Client: Which surface of the target does the binder cover?

Consultant: It covers a strand near the N-terminus and the C-terminal helix of the ribonuclease P protein component from Nitrosospira multiformis. The binder is a nanobody that makes contact through CDR2 and CDR3. All structures and outcomes here are computed, not measured.

Client: These are the sequences, with the nanobody numbered sequentially along its chain.

Target: MLQVFAKPNGLLHSRLGLIVAGKIERLAVNRNRVKRVLREVFRARQEDMAGLDLVMRLRCRASDRSPVQLADEARRLMIRLQQCRE

Starting nanobody: QVQLVESGGSLVQPGGSLRLSCAASGRTSSLNTIGWFRQAPGKEREFVAAIYTRSGRTNYADSAKGRFTLSRDNTKNTVYLQMNSLKPDDTAVYYCAASEEIIVDPTPDAEYYWGQGTQVTVSS

Co-folded model of the target and the binder:
């Protein structure tokens, strides 16, 4: 379970922030694994997001799910974000 | 600094209609998401509907689809929630909420400016 939100930045590129709280994922190795998956999803669509500062916040423990499910959810939310913008 | 003032809450009979208004003032040009939440007695605050100010697209909770319509008057910085076919389960305090961020699938735990709330009661 992810939340995605964004703010216009006035720039020609996009920036990513990640919120993976210790109360959601207690082990640092798991937090870093989540962050790595999310950074890769963002990088793949980075040019499409120009002009936005994006934040992805983890709402539920991701270690109970496959990395593919996490990546797929992140991709879907980025597509919805673009639709909210345009 | 943004202020939100709701109006239009009332007592109506089942099957009736109401239109809620949310007037925004202050630095309203920075708002990217404006919408409505509601809270029934003994329940958690829940999402009802939102409009994204840049695209004009709307997002409705399942309980609202087909019965509620959210619209915006850009010249007055006012958002309207037209509620039709009201049911007793729609009884709640309705809160206007706004954010400077584009919030995909809004939830009550995101950061919003909140209005004071307006009571809607659906009863015979």
């Amino acid at each position: 379970m992810l939340q995605v939100f964004a703010k216009p930045n006035g720039l020609l590129h996009s920036r990513l922030g990640l919120i993976v709280a210790g109360k959601i994922e207690r082990l640092a190795v798991n937090r870093n694994r989540v962050k790595r998956v999310l950074r890769e999803v963002f990088r793949a669509r980075q040019e499409d997001m120009a002009g936005l500062d994006l934040v992805m916040r983890l709402r539920c423990r991701a270690s109970d799910r496959s990395p593919v499910q996490l990546a797929d959810e992140a991709r879907r939310l980025m597509i919805r974000l673009q639709q909210c913008r345009e | 600094q943004v202020q939100l003032v709701e109006s239009g809450g009332s007592l109506v009979q089942p099957g009736g209609s109401l239109r809620l208004s949310c007037a925004a003032s202050g630095r309203t040009s920075s708002l990217n998401t404006i919408g409505w939440f509601r809270q029934a007695p003994g329940k958690e605050r829940e999402f009802v509907a939102a409009i994204y100010t840049r695209s004009g697209r709307t997002n409705y909770a399942d309980s609202a689809k087909g019965r509620f319509t959210l619209s915006r008057d850009n010249t007055k910085n006012t958002v309207y929630l037209q509620m039709n076919s009201l049911k007793p389960d729609d009884t709640a305090v309705y809160y206007c909420a706004a954010s400077e961020e584009i919030i995909v699938d809004p939830t009550p735990d995101a950061e919003y400016y909140w209005g004071q709330g307006t009571q809607v009661t659906v009863s015979s």

What does Glu100 to Asp do in CDR3?

Consultant: The modelled interface holds steady. Glu100 forms a salt bridge with target Lys7, which the shorter Asp hardly reaches, so that bridge seems dispensable. The starting design remains the current lead.

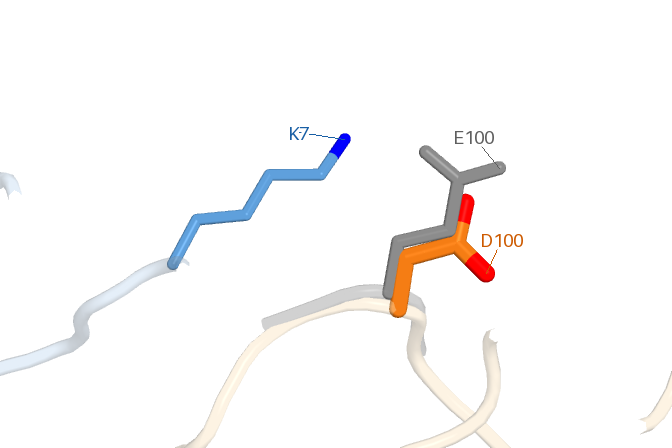
Glu100 to Asp beside Lys7, with the old side chain gray, the new one orange and target residues blue. Each close-up shows one of several predicted models, with close polar atoms joined by dashes; a bond that most other predictions lack is treated as absent in the text.

Client: And Arg57 to Gln, in the binder's CDR2?

Consultant: Predicted binding is about the same, so Arg stays. Gln still rests against target Gln83 but loses the hydrogen bond to its backbone, apparently at little cost.

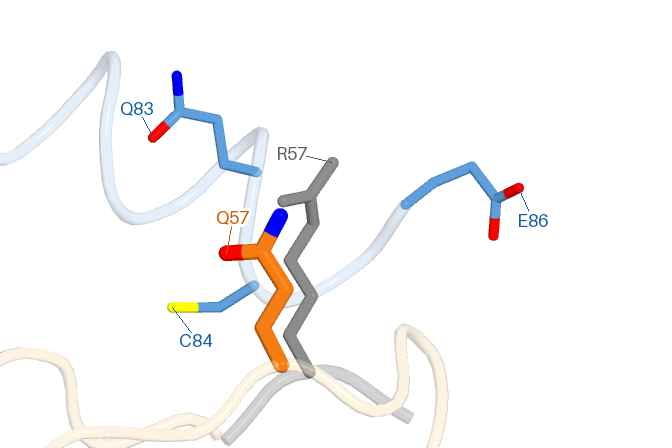
Arg57 to Gln near target Gln83, Cys84 and Glu86.

Client: How does Ile102 to Gln fare in CDR3?

Consultant: It is predicted to bind far more weakly and is dropped. Ile102 lies against target Leu81 and shares a backbone hydrogen bond with Ala6. With Gln, no reliable pose emerges, perhaps because its polar amide suits that greasy spot poorly.

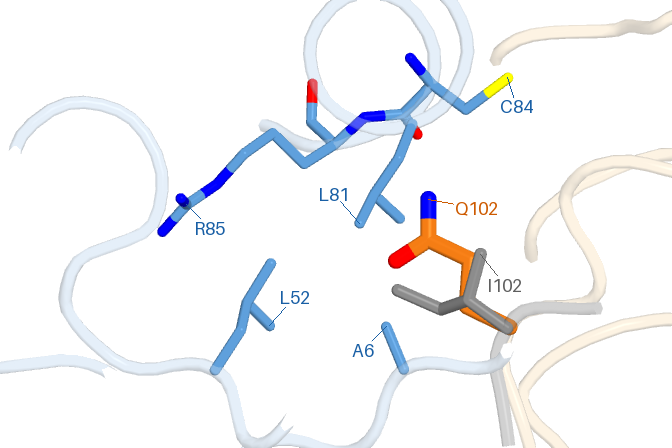
Ile102 to Gln near target Ala6 and Leu81.

Client: What about Ile102 to Thr?

Consultant: That design is level by the score, so Ile stays. Thr, branched like Ile, keeps both contacts and adds a hydrogen bond to target Arg85. Possibly offsetting this, binder Arg54 approaches the like-charged Arg85, and the Glu100 salt bridge disappears.

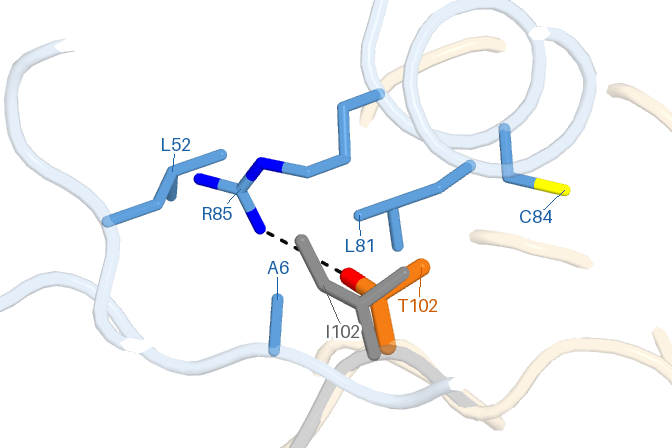
Ile102 to Thr near target Ala6, Leu81 and Arg85.

Client: And Glu101 to Tyr, also in CDR3?

Consultant: The modelled interface improves, and this becomes the current lead. Glu lies against target Phe5 and Lys7, while Tyr touches Ala6 as well. An aromatic ring probably covers this stretch of strand better than a carboxylate.

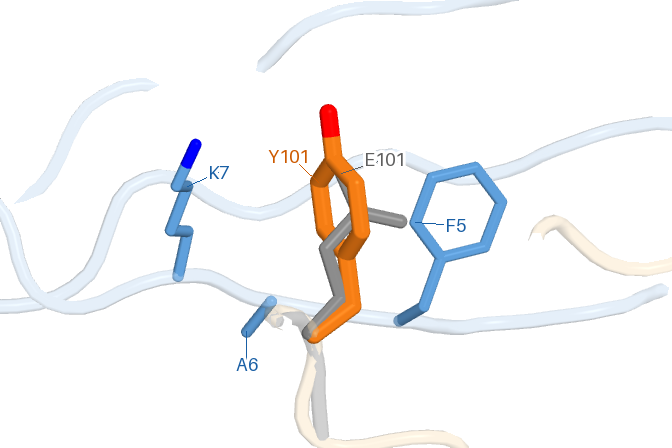
Glu101 to Tyr beside target Phe5, Ala6 and Lys7.

Client: What follows from Ser55 to Arg in CDR2?

Consultant: Predicted stability is essentially unchanged, so Ser stays. Ser hydrogen-bonds to the backbone of target Cys84. Arg bonds to the backbone of Glu86 instead and forms a salt bridge with that residue, seemingly an even trade.

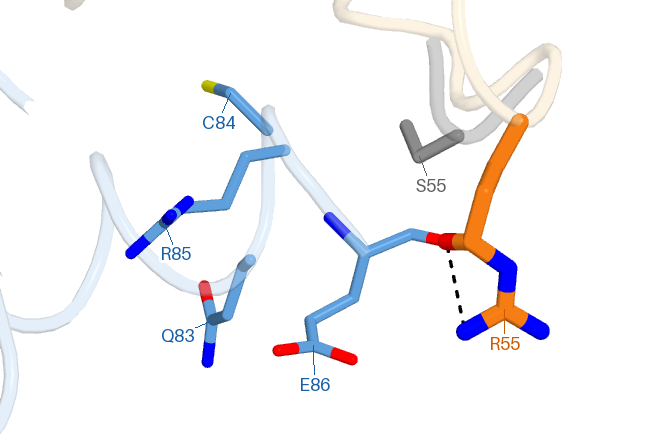
Ser55 to Arg near target Cys84, Arg85 and Glu86.

Client: And Val104 to Asn in CDR3?

Consultant: The mutation is predicted to destabilize the complex severely and is discarded. Val nestles against target Val4, Arg80 and Leu81, with a backbone hydrogen bond to Val4. Asn yields no trustworthy pose, plausibly because burying an amide there is costly.

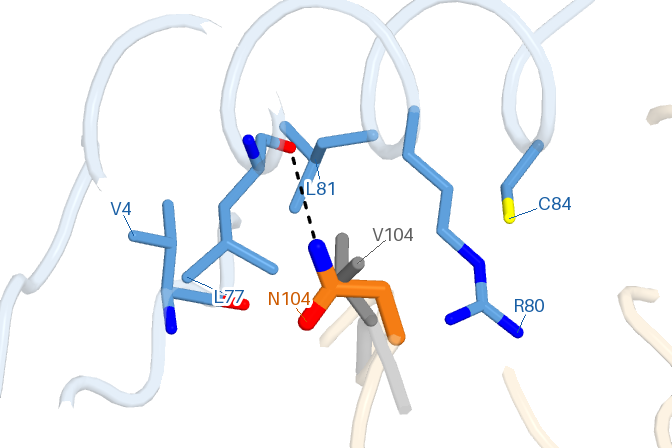
Val104 to Asn near target Val4, Arg80 and Leu81.

Client: How does Ile102 to Met compare?

Consultant: By the score, it ties with the current lead, which stands. Met keeps the bond to target Ala6 and the Leu81 contact, and also reaches Leu52 and Arg85. A longer nonpolar chain appears to fit without adding much.

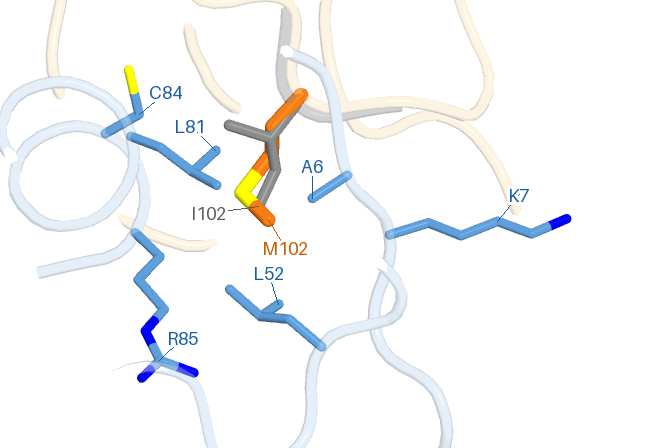
Ile102 to Met near target Ala6, Leu52, Leu81 and Arg85.

Client: And Ile102 to Lys?

Consultant: The modelled interface deteriorates sharply, so Ile remains. No dependable pose is found. Lys would put a positive charge by target Leu81 and near Arg85, which may be why it fails where the similarly long Met is tolerated.

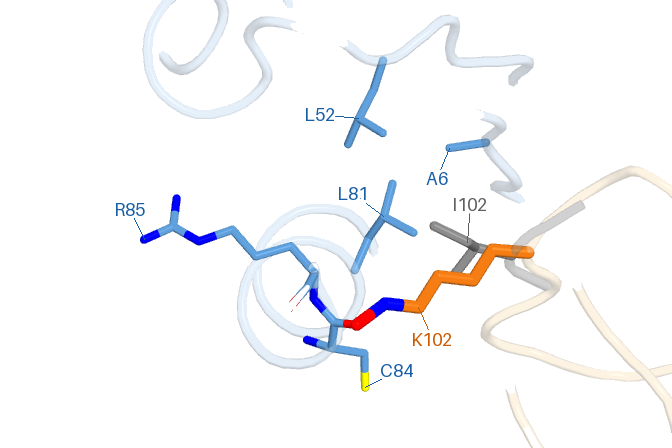
Ile102 to Lys near target Leu81 and Arg85.

Client: What happens with binder Arg57 to Leu?

Consultant: It is predicted to bind about as tightly and is not adopted. In the current lead, Arg hydrogen-bonds to the backbone of target Gln83 and Glu86. Leu simply leans on Gln83 and Cys84, again suggesting those bonds are optional.

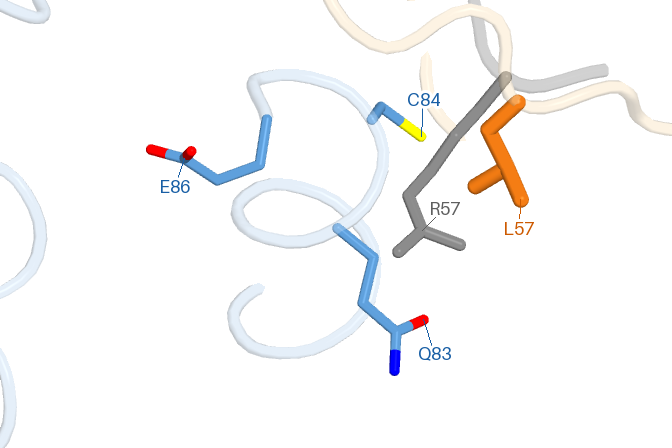
Arg57 to Leu near target Gln83, Cys84 and Glu86.

Client: And Glu100 to Arg?

Consultant: The modelled interface neither improves nor deteriorates, so Glu stays. The salt bridge to target Lys7 goes and Arg scarcely meets that residue, while binder Val104 gains contact with target Leu77. Charge at position 100 seems to matter little.

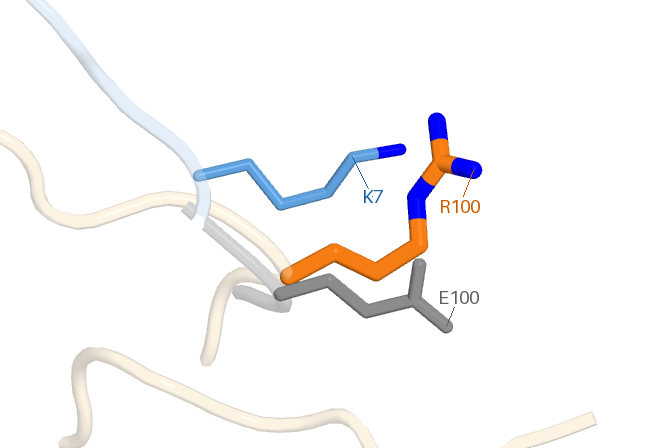
Glu100 to Arg beside target Lys7.

Client: What does Tyr52 to Met do in CDR2?

Consultant: This design is inferior by the score, and Tyr is retained. Both side chains touch target Cys84, so the contacts do not explain the loss. The rigid ring may simply fit better.

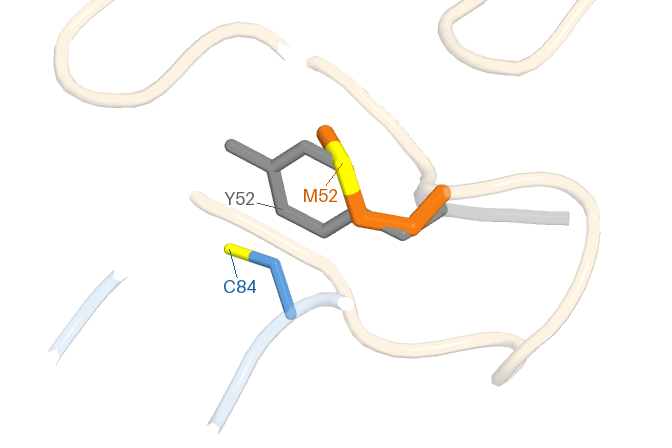
Tyr52 to Met beside target Cys84.

Client: And Ala110 to Phe in CDR3?

Consultant: It is predicted to bind more tightly and becomes the current lead, with Tyr101 carried along. Ala only grazes target Gln3, whereas Phe lies against Gln3 and Phe5. That added coverage apparently outweighs losing the salt bridge between binder Asp109 and target Arg57.

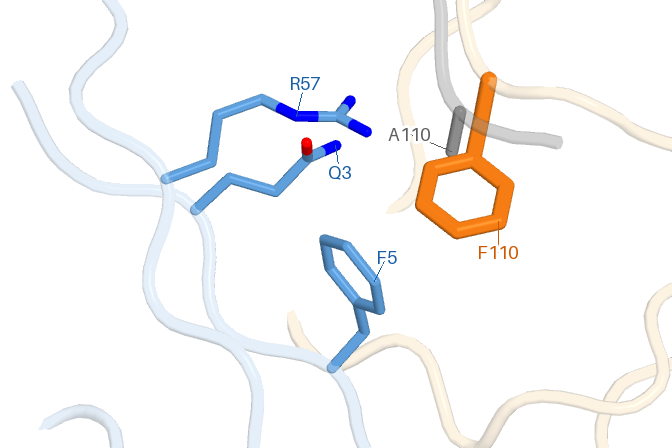
Ala110 to Phe near target Gln3, Phe5 and Arg57.

Client: What about Ile103 to Tyr in the same loop?

Consultant: Predicted binding is much weaker, so Ile stays. In the current lead, Ile just brushes target Val4 and Phe5, while Tyr settles against Phe5. The contacts leave the drop unexplained, though the bulky ring might strain the loop.

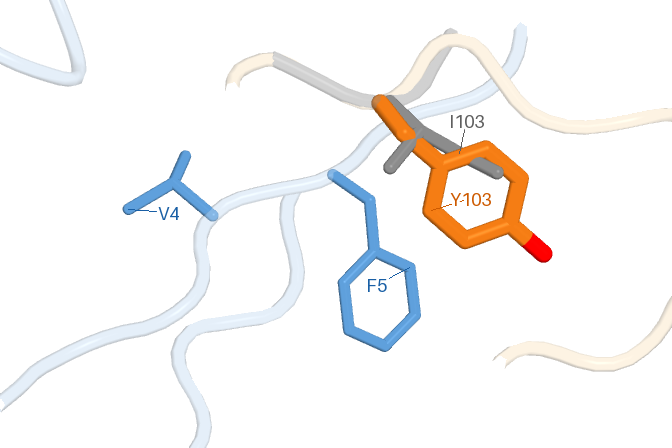
Ile103 to Tyr beside target Val4 and Phe5.

Client: And Ser55 to Ala?

Consultant: The score does not separate it from the current lead, which is kept. Ala still touches target Arg85 and Glu86 but has no hydroxyl to bond with the Cys84 backbone, so that bond looks expendable.

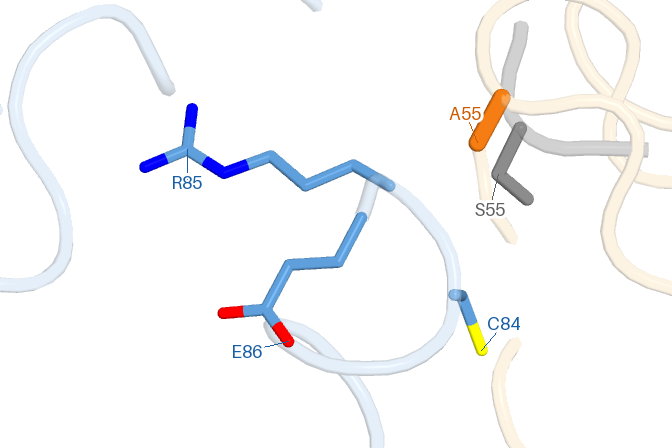
Ser55 to Ala near target Cys84, Arg85 and Glu86.

Client: How does Ser55 to Trp do?

Consultant: It is predicted to leave stability much as it is, so Ser remains. Trp gives up the hydrogen bond and rests on target Cys84 and Arg85, with small contact shifts elsewhere. This position at the helix end seems indifferent to size.

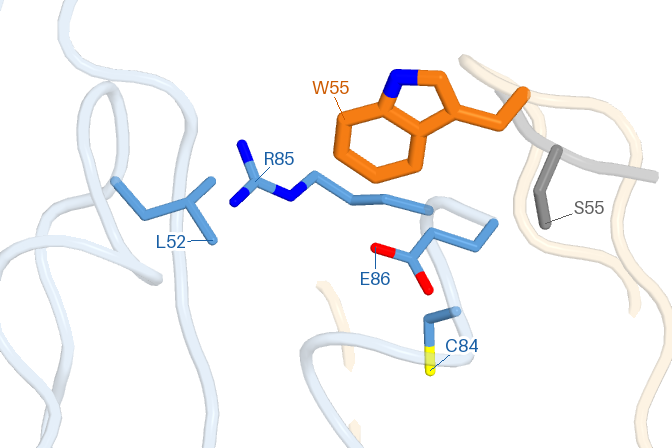
Ser55 to Trp near target Cys84, Arg85 and Glu86.

Client: And Val104 to Gln?

Consultant: It is far inferior by the score and is set aside. Gln still touches target Arg80 and Leu81 but loses both the packing and the backbone bond with Val4. Binder Ile102, Asp105 and Thr107 also lose their links to target Leu81, Arg80 and Gln3, respectively, suggesting that a polar side chain here unseats the loop.

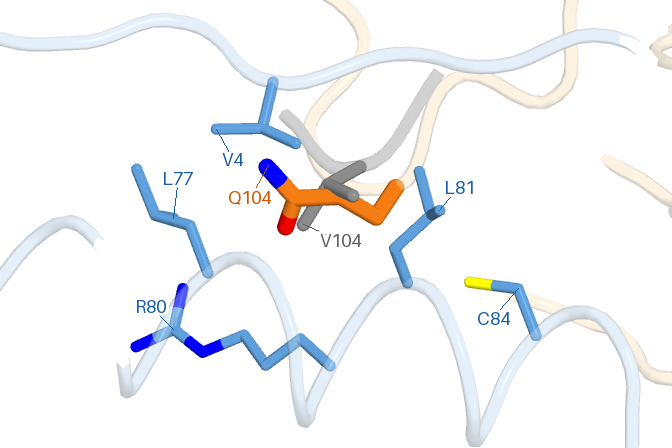
Val104 to Gln near target Val4, Arg80 and Leu81.

Client: What about Val104 to Pro?

Consultant: The mutation is predicted to stabilize the complex, making this the current lead. Pro has no backbone NH, and the hydrogen bond to target Val4 is lost, but it still packs against Val4, Arg80 and Leu81. Binder Asp105 now meets target Leu77, and Asp109 gains a backbone hydrogen bond to Gln3. The compact, nonpolar ring may hold the loop in a favorable shape.

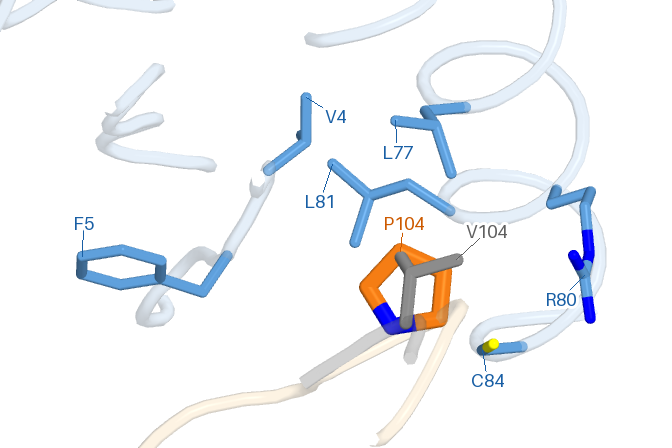
Val104 to Pro near target Val4, Leu77, Arg80 and Leu81.

Client: Which design is best overall?

Consultant: The one combining Glu101 to Tyr, Ala110 to Phe and Val104 to Pro. It is far superior to the start by the score, and its interface is predicted with confidence.

Final nanobody: QVQLVESGGSLVQPGGSLRLSCAASGRTSSLNTIGWFRQAPGKEREFVAAIYTRSGRTNYADSAKGRFTLSRDNTKNTVYLQMNSLKPDDTAVYYCAASEYIIPDPTPDFEYYWGQGTQVTVSS

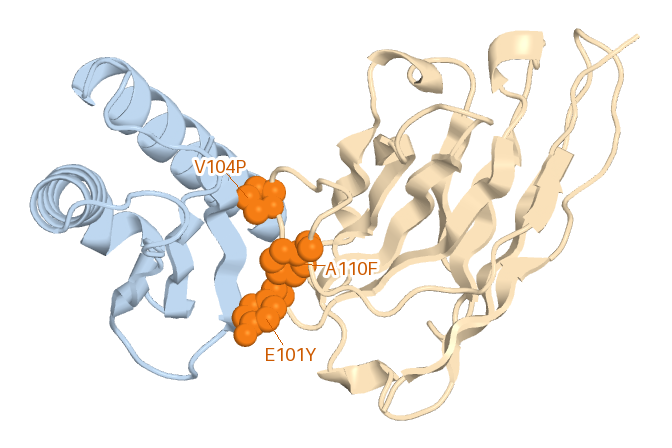
The whole final complex, with the target pale blue, the binder pale orange and the mutated side chains as orange spheres.

Client: So what does this target want from a binder?

Consultant: The predictions favor a CDR3 that lays nonpolar side chains across the strand and helix. Binder position 104 does best with compact Pro against target Val4, Arg80 and Leu81, with Val next. Position 102, bonded through its backbone to target Ala6 and resting on Leu81, accepts Ile, Met or Thr. Aromatic rings are favored at 101 and 110, both on target Phe5, and Tyr is preferred to Met at 52, against target Cys84.

Binder positions 55, 57 and 100 tolerate every substitution tried, so their hydrogen bonds and salt bridges appear secondary. Binder Asp105 pairs with target Arg80, but its importance is untested. The predictions argue against Gln or Lys at 102, Asn or Gln at 104, and Tyr at 103.